# Side-chain swaps in an antibody Fv against a YHS domain-containing protein

The target is a YHS domain-containing protein from Actinomycetes.

Target sequence: MAAPEFDGKCAFALSLGPASKAPAGKPEHALEIDGKTYYFSGAVPKFLFRLIPGSRERADRRWTAG

Starting Fv, numbered sequentially along each chain: VH: QVQLVQSGAEVKKPGSSVKVSCKASGGTLGISPISWVRQAPGQGLEWMGWIFASFGSTNYAQKFQGRVIITADESSNTAYMELNSLKSEDTAVYYCAKDAYIEYLIKRKKGEKVEEIWGQGTMVTVSS VL: DIVLTQTPLSLPVSLGDQASISCRSSQSLDDGDGYTYLHWYLQKPGQSPKLLIYKVSNRASGVPDRFSGSGSGTDFTLKISRVEAEDLGVYFCSQSLGYYTITFGAGTKLELK

In silico complex, binder last:
Amino acid sequence: MAAPEFDGKCAFALSLGPASKAPAGKPEHALEIDGKTYYFSGAVPKFLFRLIPGSRERADRRWTAG
Amino acid sequence: QVQLVQSGAEVKKPGSSVKVSCKASGGTLGISPISWVRQAPGQGLEWMGWIFASFGSTNYAQKFQGRVIITADESSNTAYMELNSLKSEDTAVYYCAKDAYIEYLIKRKKGEKVEEIWGQGTMVTVSS
Amino acid sequence: DIVLTQTPLSLPVSLGDQASISCRSSQSLDDGDGYTYLHWYLQKPGQSPKLLIYKVSNRASGVPDRFSGSGSGTDFTLKISRVEAEDLGVYFCSQSLGYYTITFGAGTKLELK
């Protein structure tokens, strides 16, 4: 897999709030979308990231904002 | 089938803290977030924050940041809201509610209509 | 925070009237995913709020079809085609865009003339 987005932080947690509160994701909870790899802190955040529309875009916005 | 049952009314002095419980009965807290919403007498609804019980993530309204702590205990299917440094303007009914949006996303594949679940409310009175 | 402005704040009606309540958002409630995150609640006296309409126009379980919601972007409307006594109470709009924050409008009291 390619290196994870967001320095390996849980992508779903990043979609919900500031990057400083996002826990580390785990390689065993990974998702690949459009050639990019995302980590999650567990199975439930990974499931919700796929389920809830716009989660990737929200995570990108939060990461870019710092 | 799931009901949210809240702890009983409380009378508190200014400067103290209150911790209201919200227990899921007939099911679990689940993967949907639990929100806390309050309503002062004769006033509108005011969102305080939410928690995703299954992984502990929280968010708080800016007004309550620093005074509110929302927690959950999955083993007892109970969420909690603690409000510190109480003032008379904190006198209100406090509600917990289980979000309907995640259930909508899951259930649309099963043809079920969406329902949102609210606790019965807990009156907290802050007075000398 | 996203501010929701409801009008009117009080709506006196006779039973059988059509009622219309407006909610305006300080920013678009469209999240680019094809959904709009505007909801309506009814709170009857002495009761918890109850979800009435979710995502602009979808009736929650048990909500009669005389209730309808419409709108897009920042402007939304709840209509009751024929007001019944059980419809009296306070109506709140609410937004849940992105799970960042949740906000409510100030409420509209539907009451008899």

Every structure and outcome here is a model's prediction, not an experimental result.

Mutant 1. VH Leu29→Phe with VH Ile102→Leu sharply lowers predicted affinity. In the baseline, Leu29 makes no lasting target contact, while Ile102 in CDR-H3 rests on target Leu48 and Ile52. The mutant cannot be placed reliably, and neither swap can be blamed alone.

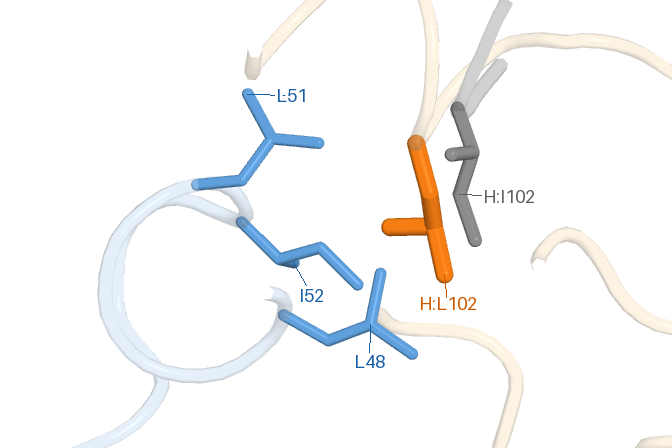
VH Ile102→Leu, overlaid on the earlier pose, with the old side chain gray, the new one orange, and target Leu48, Leu51 and Ile52 blue. Here and below, any dashes link polar atoms that lie close in one sampled model; the text follows the consensus of the predictions, so the two can differ.

Mutant 2. VH Phe55→Tyr with VH Ile102→His is predicted to make the Fv a far weaker binder than the baseline. Phe55 in CDR-H2 lies against target Phe12, Leu16, Val44, Pro45 and Leu48. Both swaps bring polar groups to hydrophobic contacts, which may explain why no convincing pose emerges.

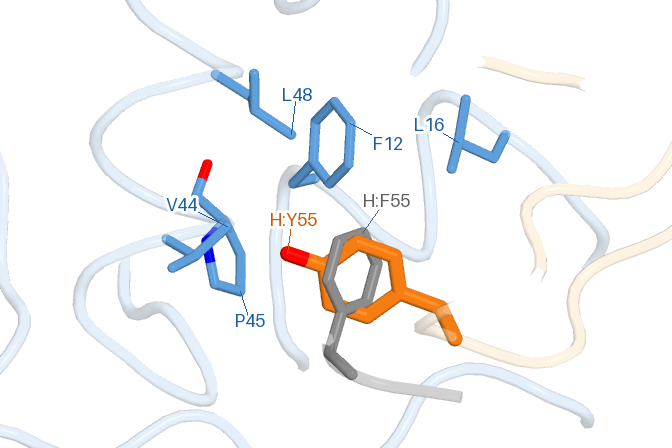
VH Phe55→Tyr with target Phe12, Leu16, Val44, Pro45 and Leu48.

Mutant 3. Introduced into CDR-L1, VL Tyr37→Val gives a much poorer computed affinity. The tyrosine only grazes target Pro53, so direct contact hardly explains why the pose becomes uncertain. Perhaps the ring supports the neighbouring loops.

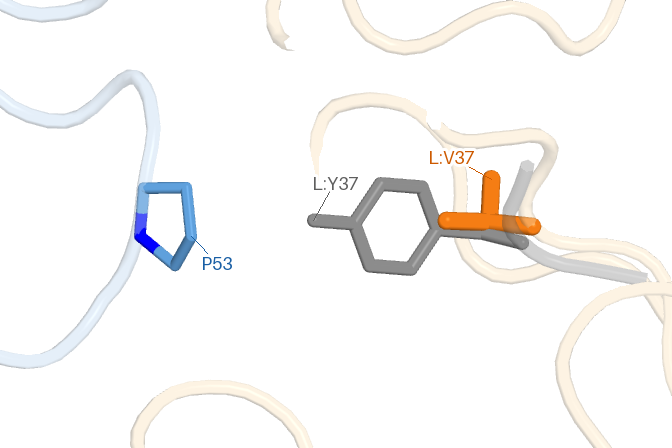
VL Tyr37→Val, overlaid on the earlier pose, with target Pro53.

Mutant 4. Carrying VL Asp33→Ile, the Fv is expected to bind about as well as the baseline. Either side chain meets target Pro53 from CDR-L1. The salt bridge from VL Asp31 to target Arg58 disappears at little apparent net cost. The swap is not kept.

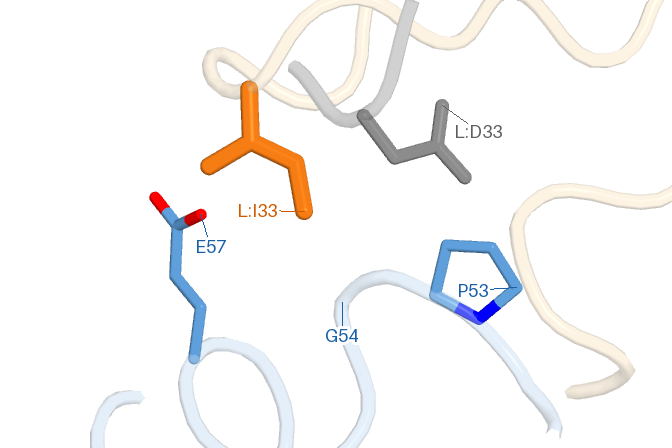
VL Asp33→Ile with target Pro53, Gly54 and Glu57.

Mutant 5. VL Asp33→Gly with VL Tyr100→Phe is roughly neutral for modelled binding. Glycine gives up target Pro53, while phenylalanine in CDR-L3 still leans on target Arg62. Neither the Asp33 side chain nor the Tyr100 hydroxyl seems essential in this pose, and the baseline stands.

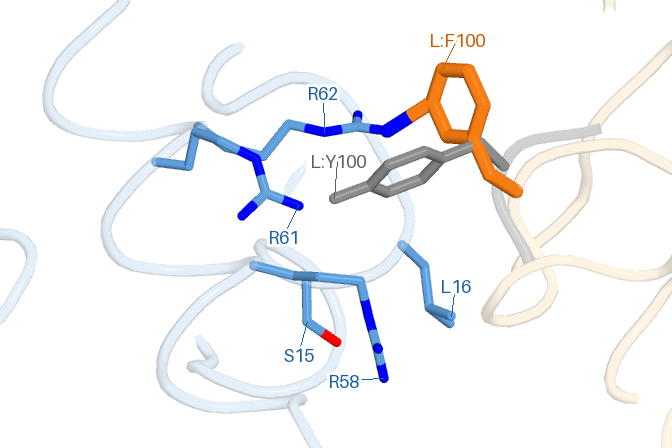
VL Tyr100→Phe with target Ser15, Leu16, Arg58, Arg61 and Arg62.

Mutant 6. For VH Trp50→Met, predicted affinity is severely compromised. The CDR-H2 indole covers target Leu16, whereas methionine finds no stable partner. The pose shifts, and VH Phe52 and Ile102 both leave target Leu48, suggesting that the rigid ring helps seat its neighbours.

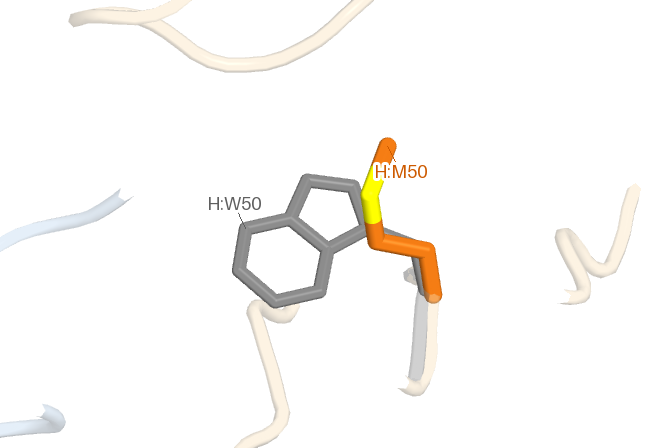
VH Trp50→Met, with the old binder overlaid on the new pose and no target residue near enough to draw.

Mutant 7. VH Phe55→Tyr alone is predicted to weaken binding relative to the baseline. Tyrosine keeps target Phe12 and Pro45 but loses Leu16, Val44 and Leu48, and the shifted pose brings VH Arg108 near the like charge of target Arg58. The hydroxyl at the ring's tip probably fits this nonpolar patch poorly.

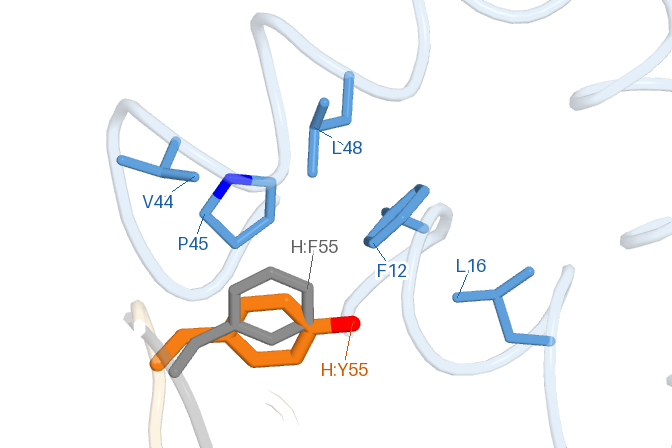
VH Phe55→Tyr with target Phe12, Leu16, Val44, Pro45 and Leu48.

Mutant 8. Introduced together, VH Ser57→Met and VH Ile102→Leu leave computed affinity about the same. In CDR-H2, serine merely brushes target Leu16, while methionine settles against Ala13 and Leu16. Leu102 holds target Ile52 but loses Leu48, so gain and loss may cancel. Neither swap is retained.

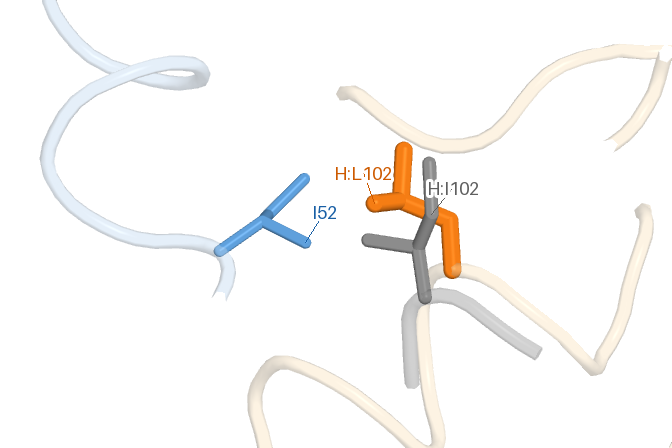
VH Ile102→Leu with target Ile52, the old binder overlaid on the new pose.

Mutant 9. Carrying VH Phe52→Glu and VL Tyr99→Arg, the Fv is greatly impaired in predicted binding. In the baseline, Phe52 in CDR-H2 contacts target Leu16 and Leu48, and Tyr99 in CDR-L3 contacts target Ile52. The mutant has no dependable pose, plausibly because charges are costly to bury against aliphatic side chains.

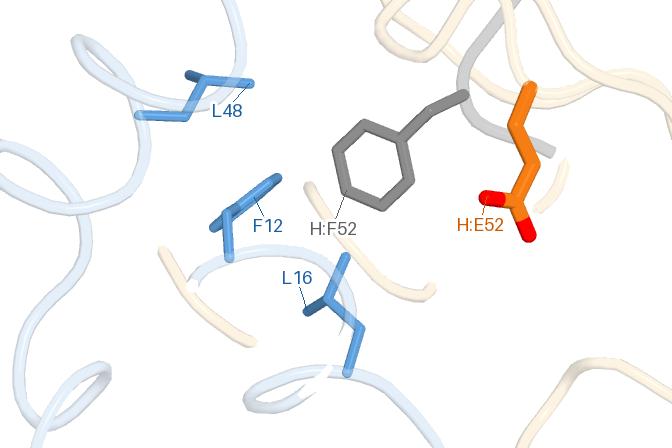
VH Phe52→Glu with target Phe12, Leu16 and Leu48.

Mutant 10. VL Asp31→Ile is an improvement for modelled binding and becomes the baseline. This CDR-L1 position trades its salt bridge with target Arg58 for packing and a backbone hydrogen bond to target Arg61. VL Tyr100 also gains target Leu16, while VL Asp33 leaves Pro53. The benefit may owe more to how the loop sits than to hydrophobicity.

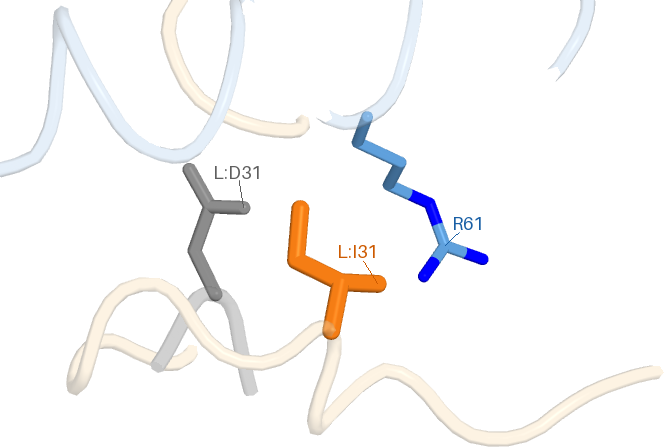
VL Asp31→Ile with target Arg61, the old binder overlaid on the new pose.

Mutant 11. For VH Ile102→Trp, predicted affinity falls steeply. The indole keeps target Leu48 and Ile52 and reaches Phe12 and Leu16 too. However, VH Phe55 loses target Val44 and Leu48, and VH Ile106 loses Phe47. The added bulk seems to come at its neighbours' expense.

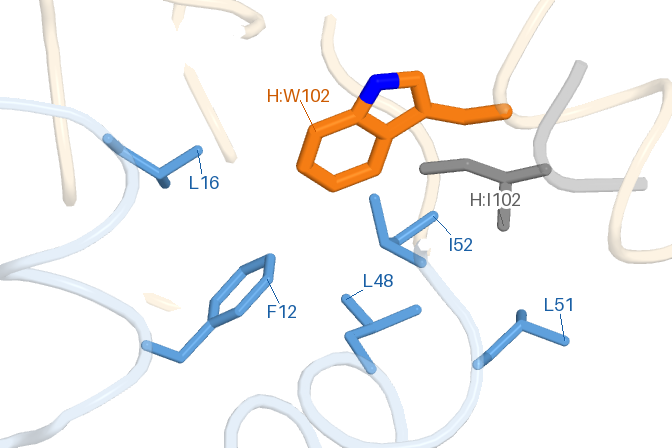
VH Ile102→Trp with target Phe12, Leu16, Leu48, Leu51 and Ile52.

Mutant 12. VL Ile31→Asp with VL Gly98→Asp is predicted to make the Fv a stronger binder, and both swaps are carried forward. The restored Asp31 keeps the backbone hydrogen bond to target Arg61. In CDR-L3, Gly98 only skims target Ser15, Leu16 and Arg58, whereas Asp98 sits against Pro18. The pose shifts: VH Tyr101 gains target Leu16 and VH Ile106 gains Ile52, while VH Phe55 and Ile102 release Leu48. Only Asp98 now differs from the starting Fv, so it accounts for the net gain over that design, perhaps by reseating the interface.

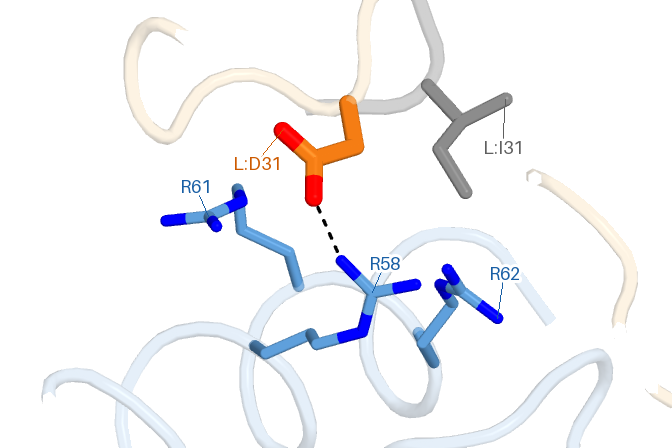
VL Ile31→Asp with target Arg58, Arg61 and Arg62, the old binder overlaid on the new pose.

Mutant 13. Introduced into this baseline, VH Phe55→Trp improves computed affinity and is kept. Tryptophan retains target Phe12, Val44 and Pro45, adds Ala13 and hydrogen-bonds to Ser41. Elsewhere, VL Asp33 gains a salt bridge with target Arg61. The indole probably combines a broader nonpolar face with a better-placed donor than tyrosine's, although tyrosine was tried on an earlier baseline.

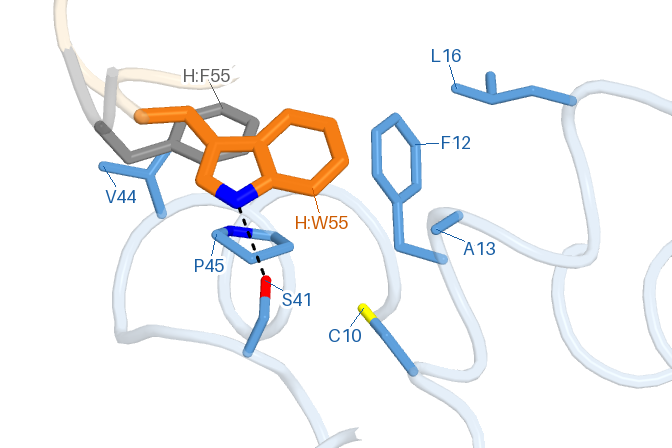
VH Phe55→Trp with target residues including Phe12, Ala13, Ser41, Val44 and Pro45.

Mutant 14. Carrying VH Phe52→Ile, the Fv is expected to bind less well than the baseline. The ring now spans target Phe12 and Leu48, and isoleucine holds neither, presumably for lack of reach. VH Ile102 regains target Leu48, but VH Ile31 loses Val44.

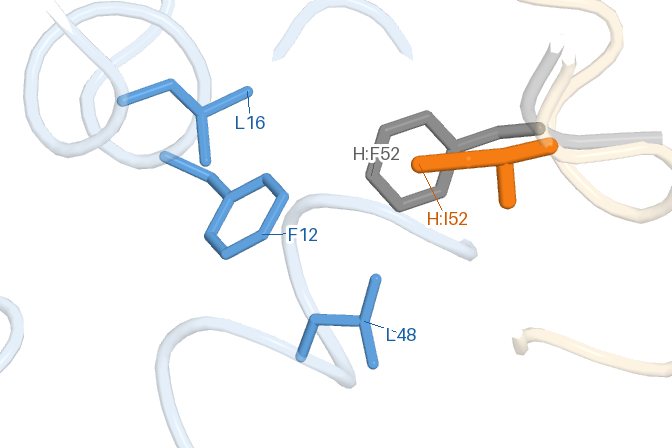
VH Phe52→Ile with target Phe12, Leu16 and Leu48.

Mutant 15. VL Leu97→His is a major setback for modelled binding. The backbone hydrogen bond from this CDR-L3 position to target Arg62 survives, so the local contact does not explain the drop. The damage may be indirect: VH Trp50 loses target Leu16 and VH Phe52 loses Leu48, despite gains that include a salt bridge from VL Asp98 to target Lys21.

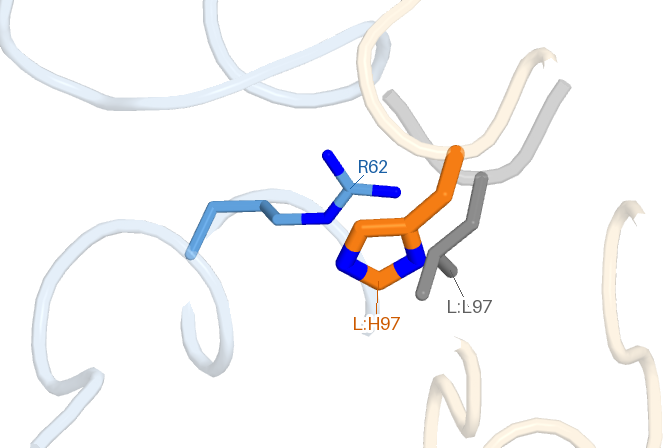
VL Leu97→His with target Arg62.

Mutant 16. For VH Ile31→Met, predicted affinity is essentially unaltered. Both side chains reach from CDR-H1 to target Val44, Phe47 and Leu48, suggesting that either aliphatic shape serves. The baseline keeps isoleucine.

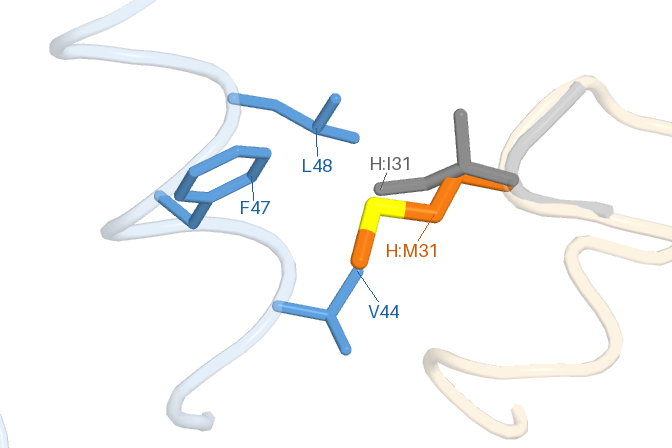
VH Ile31→Met with target Val44, Phe47 and Leu48.

The best design overall is mutant 13, which differs from the start by VH Phe55→Trp and VL Gly98→Asp. It is predicted to bind far better than the starting Fv, with a confidently modelled interface.

Final Fv: VH: QVQLVQSGAEVKKPGSSVKVSCKASGGTLGISPISWVRQAPGQGLEWMGWIFASWGSTNYAQKFQGRVIITADESSNTAYMELNSLKSEDTAVYYCAKDAYIEYLIKRKKGEKVEEIWGQGTMVTVSS VL: DIVLTQTPLSLPVSLGDQASISCRSSQSLDDGDGYTYLHWYLQKPGQSPKLLIYKVSNRASGVPDRFSGSGSGTDFTLKISRVEAEDLGVYFCSQSLDYYTITFGAGTKLELK

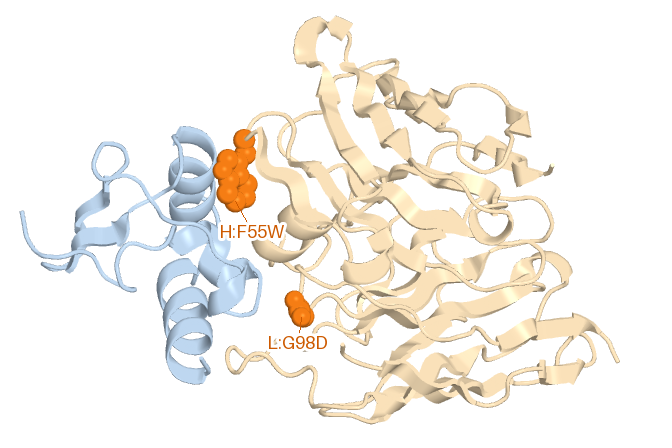
The final complex, with the target pale blue, the binder pale orange and the side chains that differ from the start as orange spheres.

Against this target, the predictions favor aromatic side chains in CDR-H2: VH Trp50 on target Leu16, VH Phe52 on target Phe12 and Leu48, and VH Trp55 across target Phe12, Ala13, Val44 and Pro45, with a hydrogen bond to Ser41. Medium-sized aliphatic residues at VH 31, 102, 105 and 106 cover the hydrophobic surface from target Val44 to Ile52.

In VL, they favor Asp98 against target Pro18, with Tyr99 and Tyr100 on target Leu16. VL Asp31 and Asp33 complement the basic patch of target Arg58, Arg61 and Arg62, although neither acid is essential in the earlier designs.

They disfavor smaller, nonaromatic replacements at VH 50, VH 52 and VL 37, tyrosine at VH 55, tryptophan at VH 102, histidine at VL 97 and, on the evidence of a paired swap, charges facing the hydrophobic surface. Extra contacts at one position need to be weighed against what its neighbours lose.